The starting design was a nanobody set against a mostly helical face of its target, the MIF4G domain of rice nuclear cap-binding protein subunit 1. All structures and binding changes described here came from a computational model, not from experiments.

Target sequence: LLRIGDRCPEYGGSADHKEHIETCYGVLCREYEHSKDAMFEFLLQCADQLPHKIPFFGVLIGLINLENEDFSKGIVDTTHANLQDALHNENRDRIRILLRFLCGLMCSKVVLPNSIIETFEALLSSAATILDEETGNPSWQPRADFYVYCILASLPWGGSELFEQVPDEFERVLVGIQSYISIRRHFDDIAFSVFETDEGNSPNKKDFIEDLWERIQVLS

Starting nanobody: EVQVVESGGGLVQPGGSLRLSCAASGFSFSDIEGEMGWYRQAPGNQHERVAIIGPYGFKYYPDSVKGRFTISRDNAKNTGYLQMNSLKSEDTAVYYCATTLQTRSGKRYEYWGQGTQVTVSS

Predicted starting complex, target first:
Amino acid sequence: LLRIGDRCPEYGGSADHKEHIETCYGVLCREYEHSKDAMFEFLLQCADQLPHKIPFFGVLIGLINLENEDFSKGIVDTTHANLQDALHNENRDRIRILLRFLCGLMCSKVVLPNSIIETFEALLSSAATILDEETGNPSWQPRADFYVYCILASLPWGGSELFEQVPDEFERVLVGIQSYISIRRHFDDIAFSVFETDEGNSPNKKDFIEDLWERIQVLS
Amino acid sequence: EVQVVESGGGLVQPGGSLRLSCAASGFSFSDIEGEMGWYRQAPGNQHERVAIIGPYGFKYYPDSVKGRFTISRDNAKNTGYLQMNSLKSEDTAVYYCATTLQTRSGKRYEYWGQGTQVTVSS
């Protein structure tokens, strides 16, 4: 299975590139029939370990979708089921990989952009629930931050397509992220006030989520 | 023109309850992409944040009111609310509704009401 990915990206000739795509297409179709769980895990592992090859696998799945919607539907359904399981188990690395894979499927026209938006909105709602239910618990912030981090980590892979295809819906998600950061700062103001010292300037109080959000805004 | 108007203040005994309302005009809460909040100011003090609600239902309460006050929005009525329970004399203040609107360009605009008096006294 690794040999499929290795042969395709490094060829320079267009005839050789097309032949590799057609060969990979046939292999994926056959593997789906015999061991779709193994093929799905292979695709996820490729998305994680070989991110430069995600466009190639997206093209392959997109081509299969044009001719066999049952294959593409199976991949999409399996991806959503795995994401739901990973969220229940709080499997952070798997959630990140699955969201990246979903963005790749969106860019290849296998997944609708609104489906990605709905997933992001569910993550925002989960963070809001943690705020409501756990603000007395000192571990609430890392848990809520995680859901927002998942969105932010996905934007380099899907942000341009979301902006182009569903700009109003995407803007709502971005405003939601800004709202989380603003509300989060209110908690930081209280914690900062409690631990204030005479050295109290706050230029170094910026944290990972705020820094990541600012960097994402610059890229857009 | 964007306006917010508070109502529901008054005199109440310790342990009592009041519900403040914030009626919005010139915009819709269903279209708002920013924060709505309640602030209070007692004589000689600065404004204190009492409750904040943002998009997707992100909420904040300081410890002084957590568990006693509840912020909410009813988008169909274009109205925000502050339910205040178990009131104490130290809750006596002028309460303000404020909303922050953020444009697509990232500019933030704040709109404040004129305030409503809440007095907790036996």

Residues are numbered sequentially along each chain. The nanobody's CDR2 loop supplied most of the interface. Its Y56 lay among target residues L124, R172 and G176 and hydrogen-bonded to E121, while its F58 covered a hydrophobic target patch of L124, A127, A128, L131, Y180 and I183. Binder I52 and Y60 rested against target I183 and H186. Polar links joined binder E35 (CDR1), R49 (framework) and K59 (CDR2) to target S182, H186 and D132, respectively.

The first variant combined E35N, P55Y, Y56I and Y60V, and predicted affinity fell sharply. The model could not place it reliably, leaving no new contacts to interpret. Replacing the well-packed tyrosines with smaller side chains was a plausible cause, though no swap could be blamed individually.

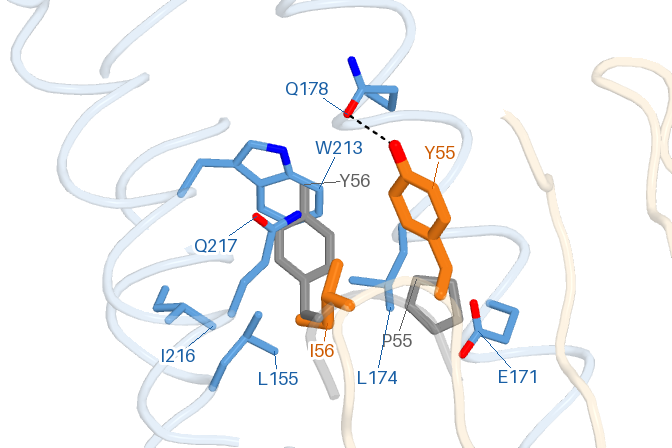
Y56I and P55Y are shown with target E171, L174 and W213, the old binder laid onto the new pose, with old side chains gray, new ones orange and target residues blue. Only one of the repeated predictions is pictured each time, with dashes for its possible hydrogen bonds; the description keeps to bonds found in a majority of the models.

E35Y, I52V, F58W and the CDR3 swap R104N together ranked far lower than the start, again without a dependable pose. Enlarging the ring at 58 while shortening the side chain at 52 may have spoiled the fit around target I183, but the other swaps could have contributed.

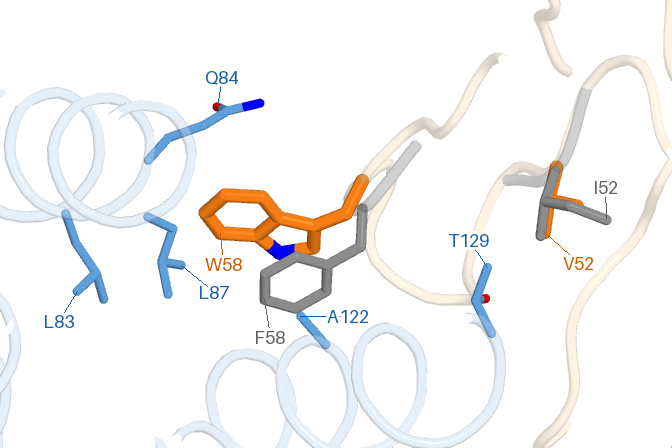
F58W and I52V appear with target L83, L87 and T129, the old binder overlaid on the new pose.

E35F alone ranked about level with the start. The glutamate's hydrogen bond to target S182 gave way to a ring lying against S179 and I183. Binder Q102 picked up a bond to that same S182, while F58 lost touch with target L124 and L131, so gains and losses may have cancelled.

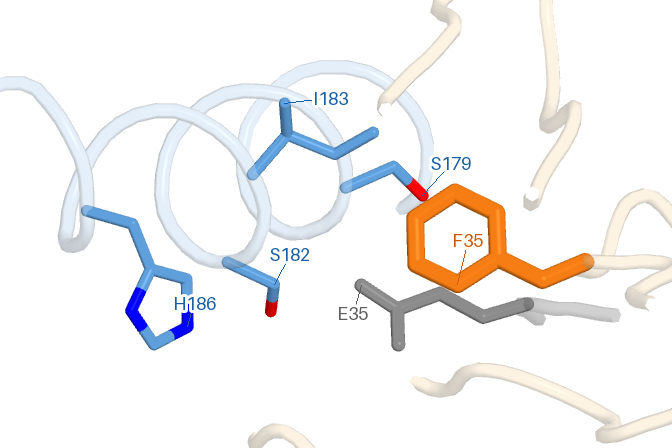
E35F is shown beside target S179, S182 and I183.

Pairing E35L with Q102Y in CDR3 also left predicted affinity about where it was. The leucine met target S179 and I183. Where glutamine had only grazed target Q178, tyrosine lay against V175 and Q178 and hydrogen-bonded to S182. The loss of binder K59's salt bridge to target D132 may have offset this.

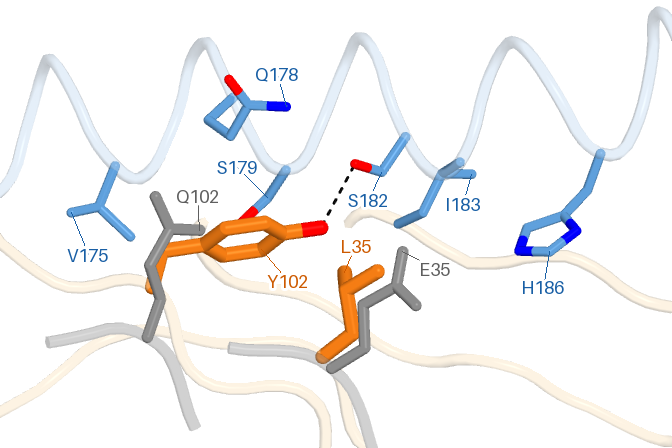
Q102Y and E35L are drawn with target V175, Q178, S182 and I183.

With E35Q, the nanobody was predicted to bind about as well as before, and the start remained the running best. The neutral amide kept the hydrogen bond to target S182 and added one to S179, suggesting that position 35 had little need of a negative charge.

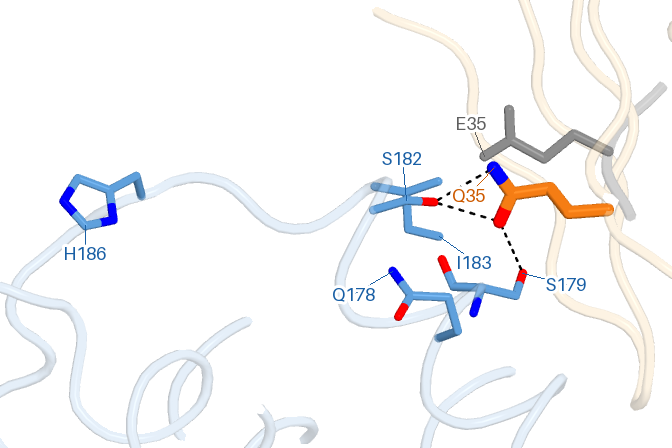
E35Q appears next to target S179 and S182.

Next came E35L with P55L, a predicted gain that became the running best. Binder L35 again traded the hydrogen bond for packing against target S179 and I183. Proline 55 had rested on target S179; in a shifted pose, leucine reached V175 and G176 while its backbone hydrogen-bonded to S179. Unlike proline, leucine has a backbone NH and a long nonpolar reach, which may suit this helix. E35L had brought no gain alongside Q102Y, hinting that P55L mattered, though it was never tried alone.

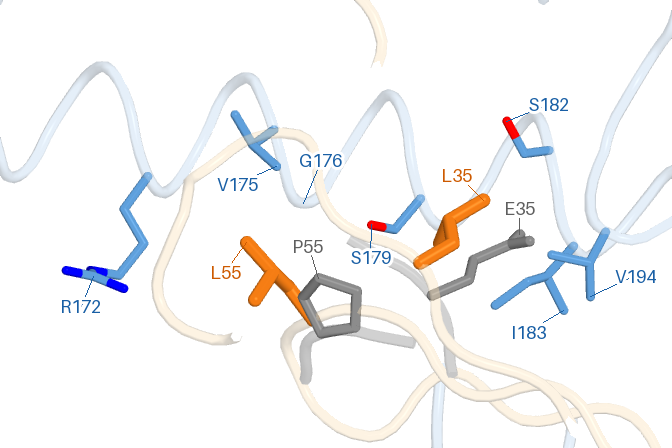
P55L and E35L are shown with target V175, G176, S179 and I183.

On that new background, F58Y made little difference to the ranking. The pose shifted as the ring left target L124 and A127 and met R184 and F187, and the tyrosine hydrogen-bonded to Q141. This looked like an even trade, and the swap was not kept.

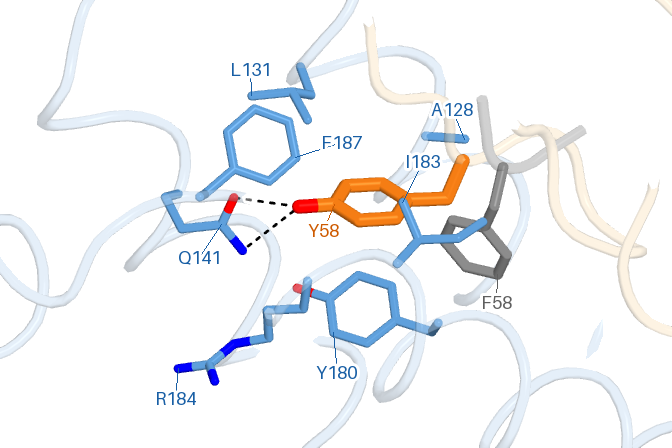
F58Y is drawn among target Q141, Y180, I183 and F187.

A variant carrying L55F and G57F in CDR2 with R108L and E110I in CDR3 was far less likely to bind, by the model, and its placement was uncertain. Binder L55 had fitted against target V175 and G176, and G57 had just brushed A128 and D132, so bulky rings may have crowded the loop. Binder E110's contact with target F195 could also have suffered.

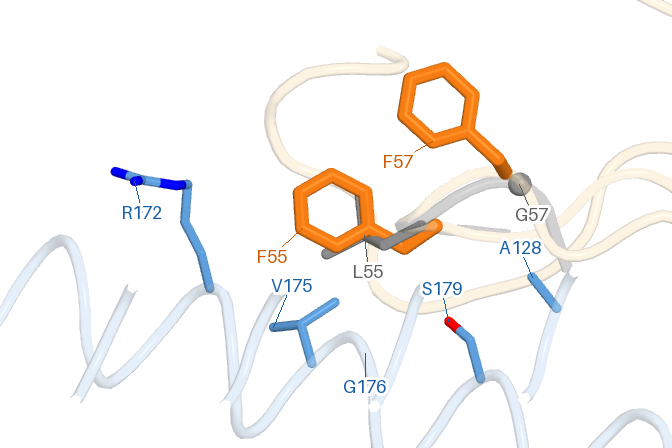
L55F and G57F appear with target A128, V175 and G176.

D31F and E33I in CDR1, together with Q102Y and K107R in CDR3, ranked higher, and all four were carried forward. Binder Q102 had lacked a stable contact in the running best, whereas Y102 lay against target V175 and Q178. The other three new residues made no lasting contact. The ring's added packing was the visible explanation, but Q102Y had appeared earlier without a gain, so the credit belonged to the group.

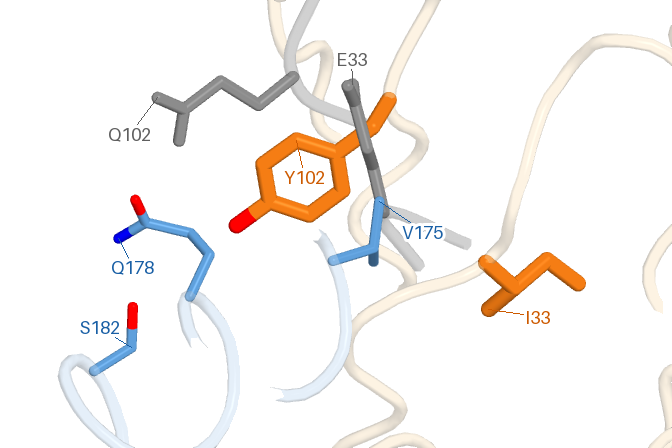
Q102Y and E33I are shown with target V175, Q178 and S182, the old binder laid onto the new pose.

The CDR2 pair G54N and F58Q produced neither a predicted gain nor a loss. Asparagine packed against target S179 and I183, which glycine had hardly reached, and hydrogen-bonded to S179. Glutamine covered less of the hydrophobic patch than phenylalanine but bonded to the backbone of target Y180, perhaps compensating.

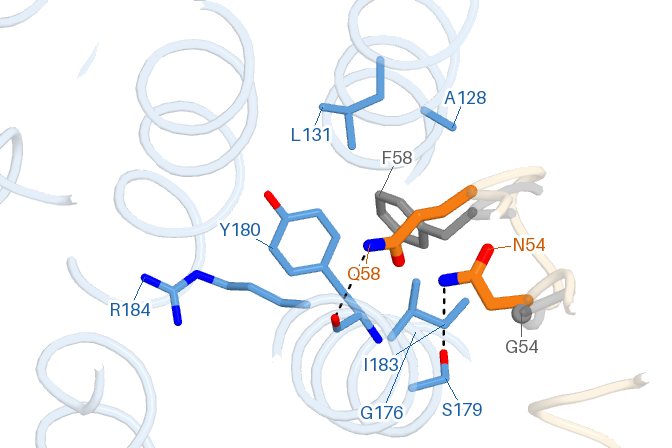
F58Q and G54N are drawn beside target S179, Y180 and I183.

F58L with the CDR3 swap T103D likewise ranked alongside the running best. Leucine gave up target L124 and A127 but held A128, L131, Y180 and I183, which was apparently enough. Position 103 only skimmed target E171 before and after.

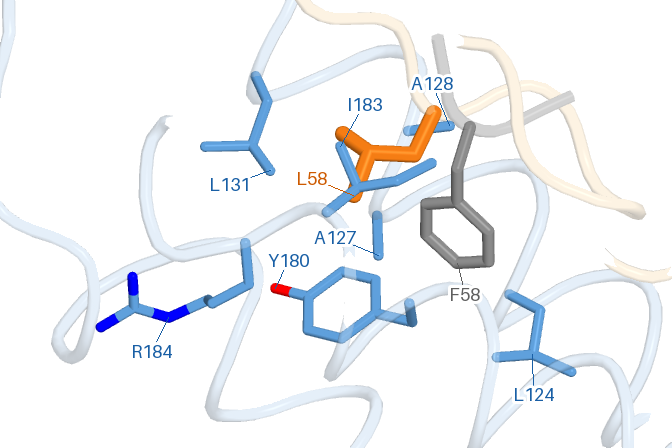
F58L appears among target A128, L131, Y180 and I183.

Predicted affinity also held steady with I32L and F58I. In CDR1, leucine touched the same target residues as isoleucine had: E171, R172 and V175. Binder I58 retained only target L131, Y180 and I183, further evidence that an aromatic ring was optional there.

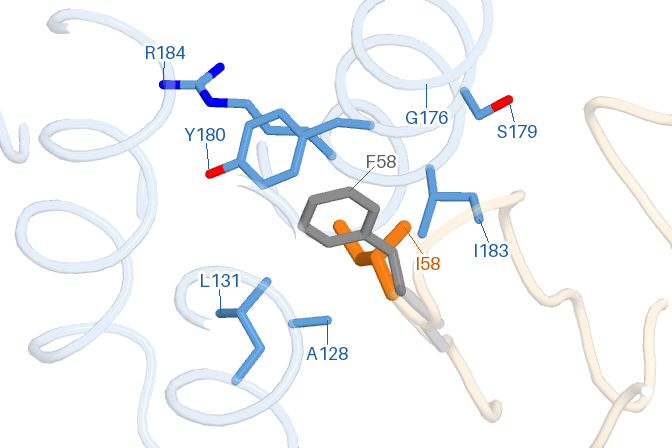
F58I is shown with target L131, Y180 and I183.

Combining F58L with Y102W left the ranking much the same, and the running best stood. Leucine again covered most of the patch, this time adding target F187. Tryptophan met target V175 and Q178 just as tyrosine had, so its larger ring seemed to find nothing more to hold.

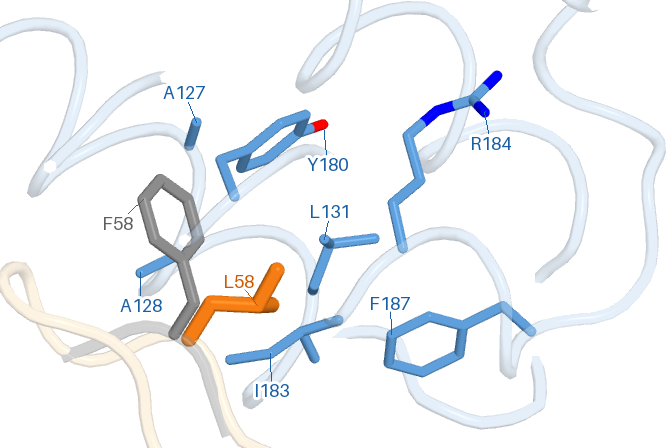
F58L is drawn with target A128, Y180, I183 and F187.

I32D, I52T, L55Y and Y56I together brought a large predicted loss. The nanobody took a different pose, with D32 no longer resting on the target and T52 moving from target I183 to F163. Binder Y55 made only a backbone hydrogen bond to target E171, and position 56 left target E121 and L124 for L174, W213 and Q217. Putting polar residues at packing sites and removing the tyrosine at 56 probably undid the original fit, though their effects could not be separated.

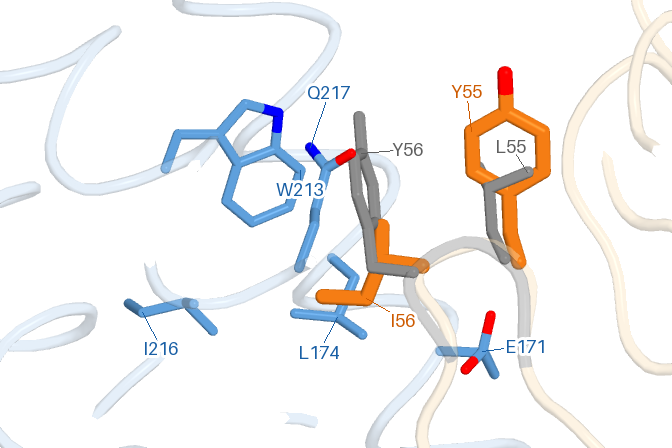
Y56I and L55Y appear with target E171, L174, W213 and Q217, the old binder overlaid on the new pose.

With G57N alone, predicted affinity rose, and the swap was kept. Glycine had grazed target A128 and D132, and asparagine only grazed A128, so direct contacts did not explain the result. Elsewhere, binder L55 regained its backbone hydrogen bond to target S179, and binder L35 added contact with S182. Asparagine can adopt turn conformations typical of glycine while being less flexible, so it may have steadied the loop.

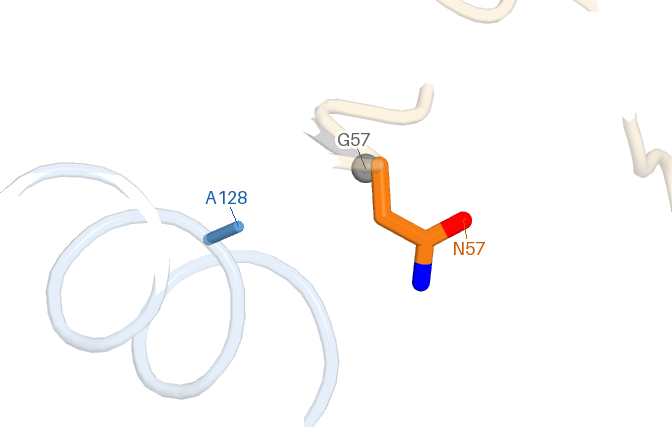
G57N is shown beside target A128.

That variant was the overall best and ranked far higher than the start, with a confidently modelled interface. It carried D31F, E33I, E35L, P55L, G57N, Q102Y and K107R.

Final nanobody: EVQVVESGGGLVQPGGSLRLSCAASGFSFSFIIGLMGWYRQAPGNQHERVAIIGLYNFKYYPDSVKGRFTISRDNAKNTGYLQMNSLKSEDTAVYYCATTLYTRSGRRYEYWGQGTQVTVSS

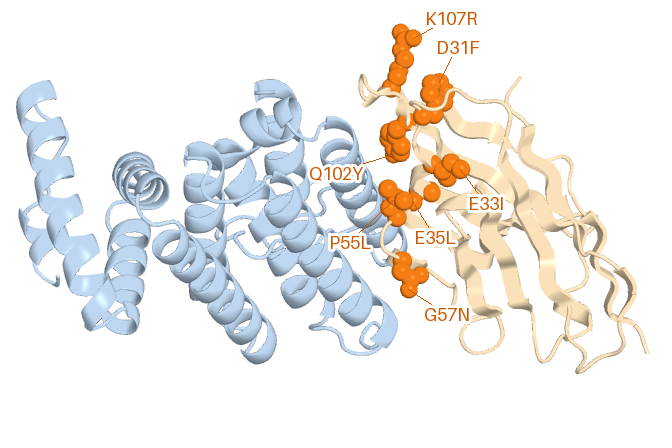
The final complex is shown with the target pale blue, the binder pale orange and the side chains that differ from the start as orange spheres.

For this target, the predictions favored nonpolar packing along the helix from E171 to F187, supplied by binder I32, L35, I52, L55, Y60 and Y102. Binder Y56 sat at the heart of the site, packing its ring while hydrogen-bonding to target E121. Basic residues completed the interface: binder K59 paired with target D132, R104 with target D168 and E171, and R49 with target H186. Asparagine was preferred to glycine at 57. Position 35 accepted polar or nonpolar side chains, 58 tolerated leucine, isoleucine, tyrosine or glutamine, and 102 took either tyrosine or tryptophan.

The predictions disfavored combinations that replaced Y56, put aromatic rings at 55 or 57, shrank I52 or Y60, placed aspartate at 32 or enlarged 58 to tryptophan. Each of those warnings came from a variant with several swaps, so they apply most firmly to remodelling several CDR2 positions at once.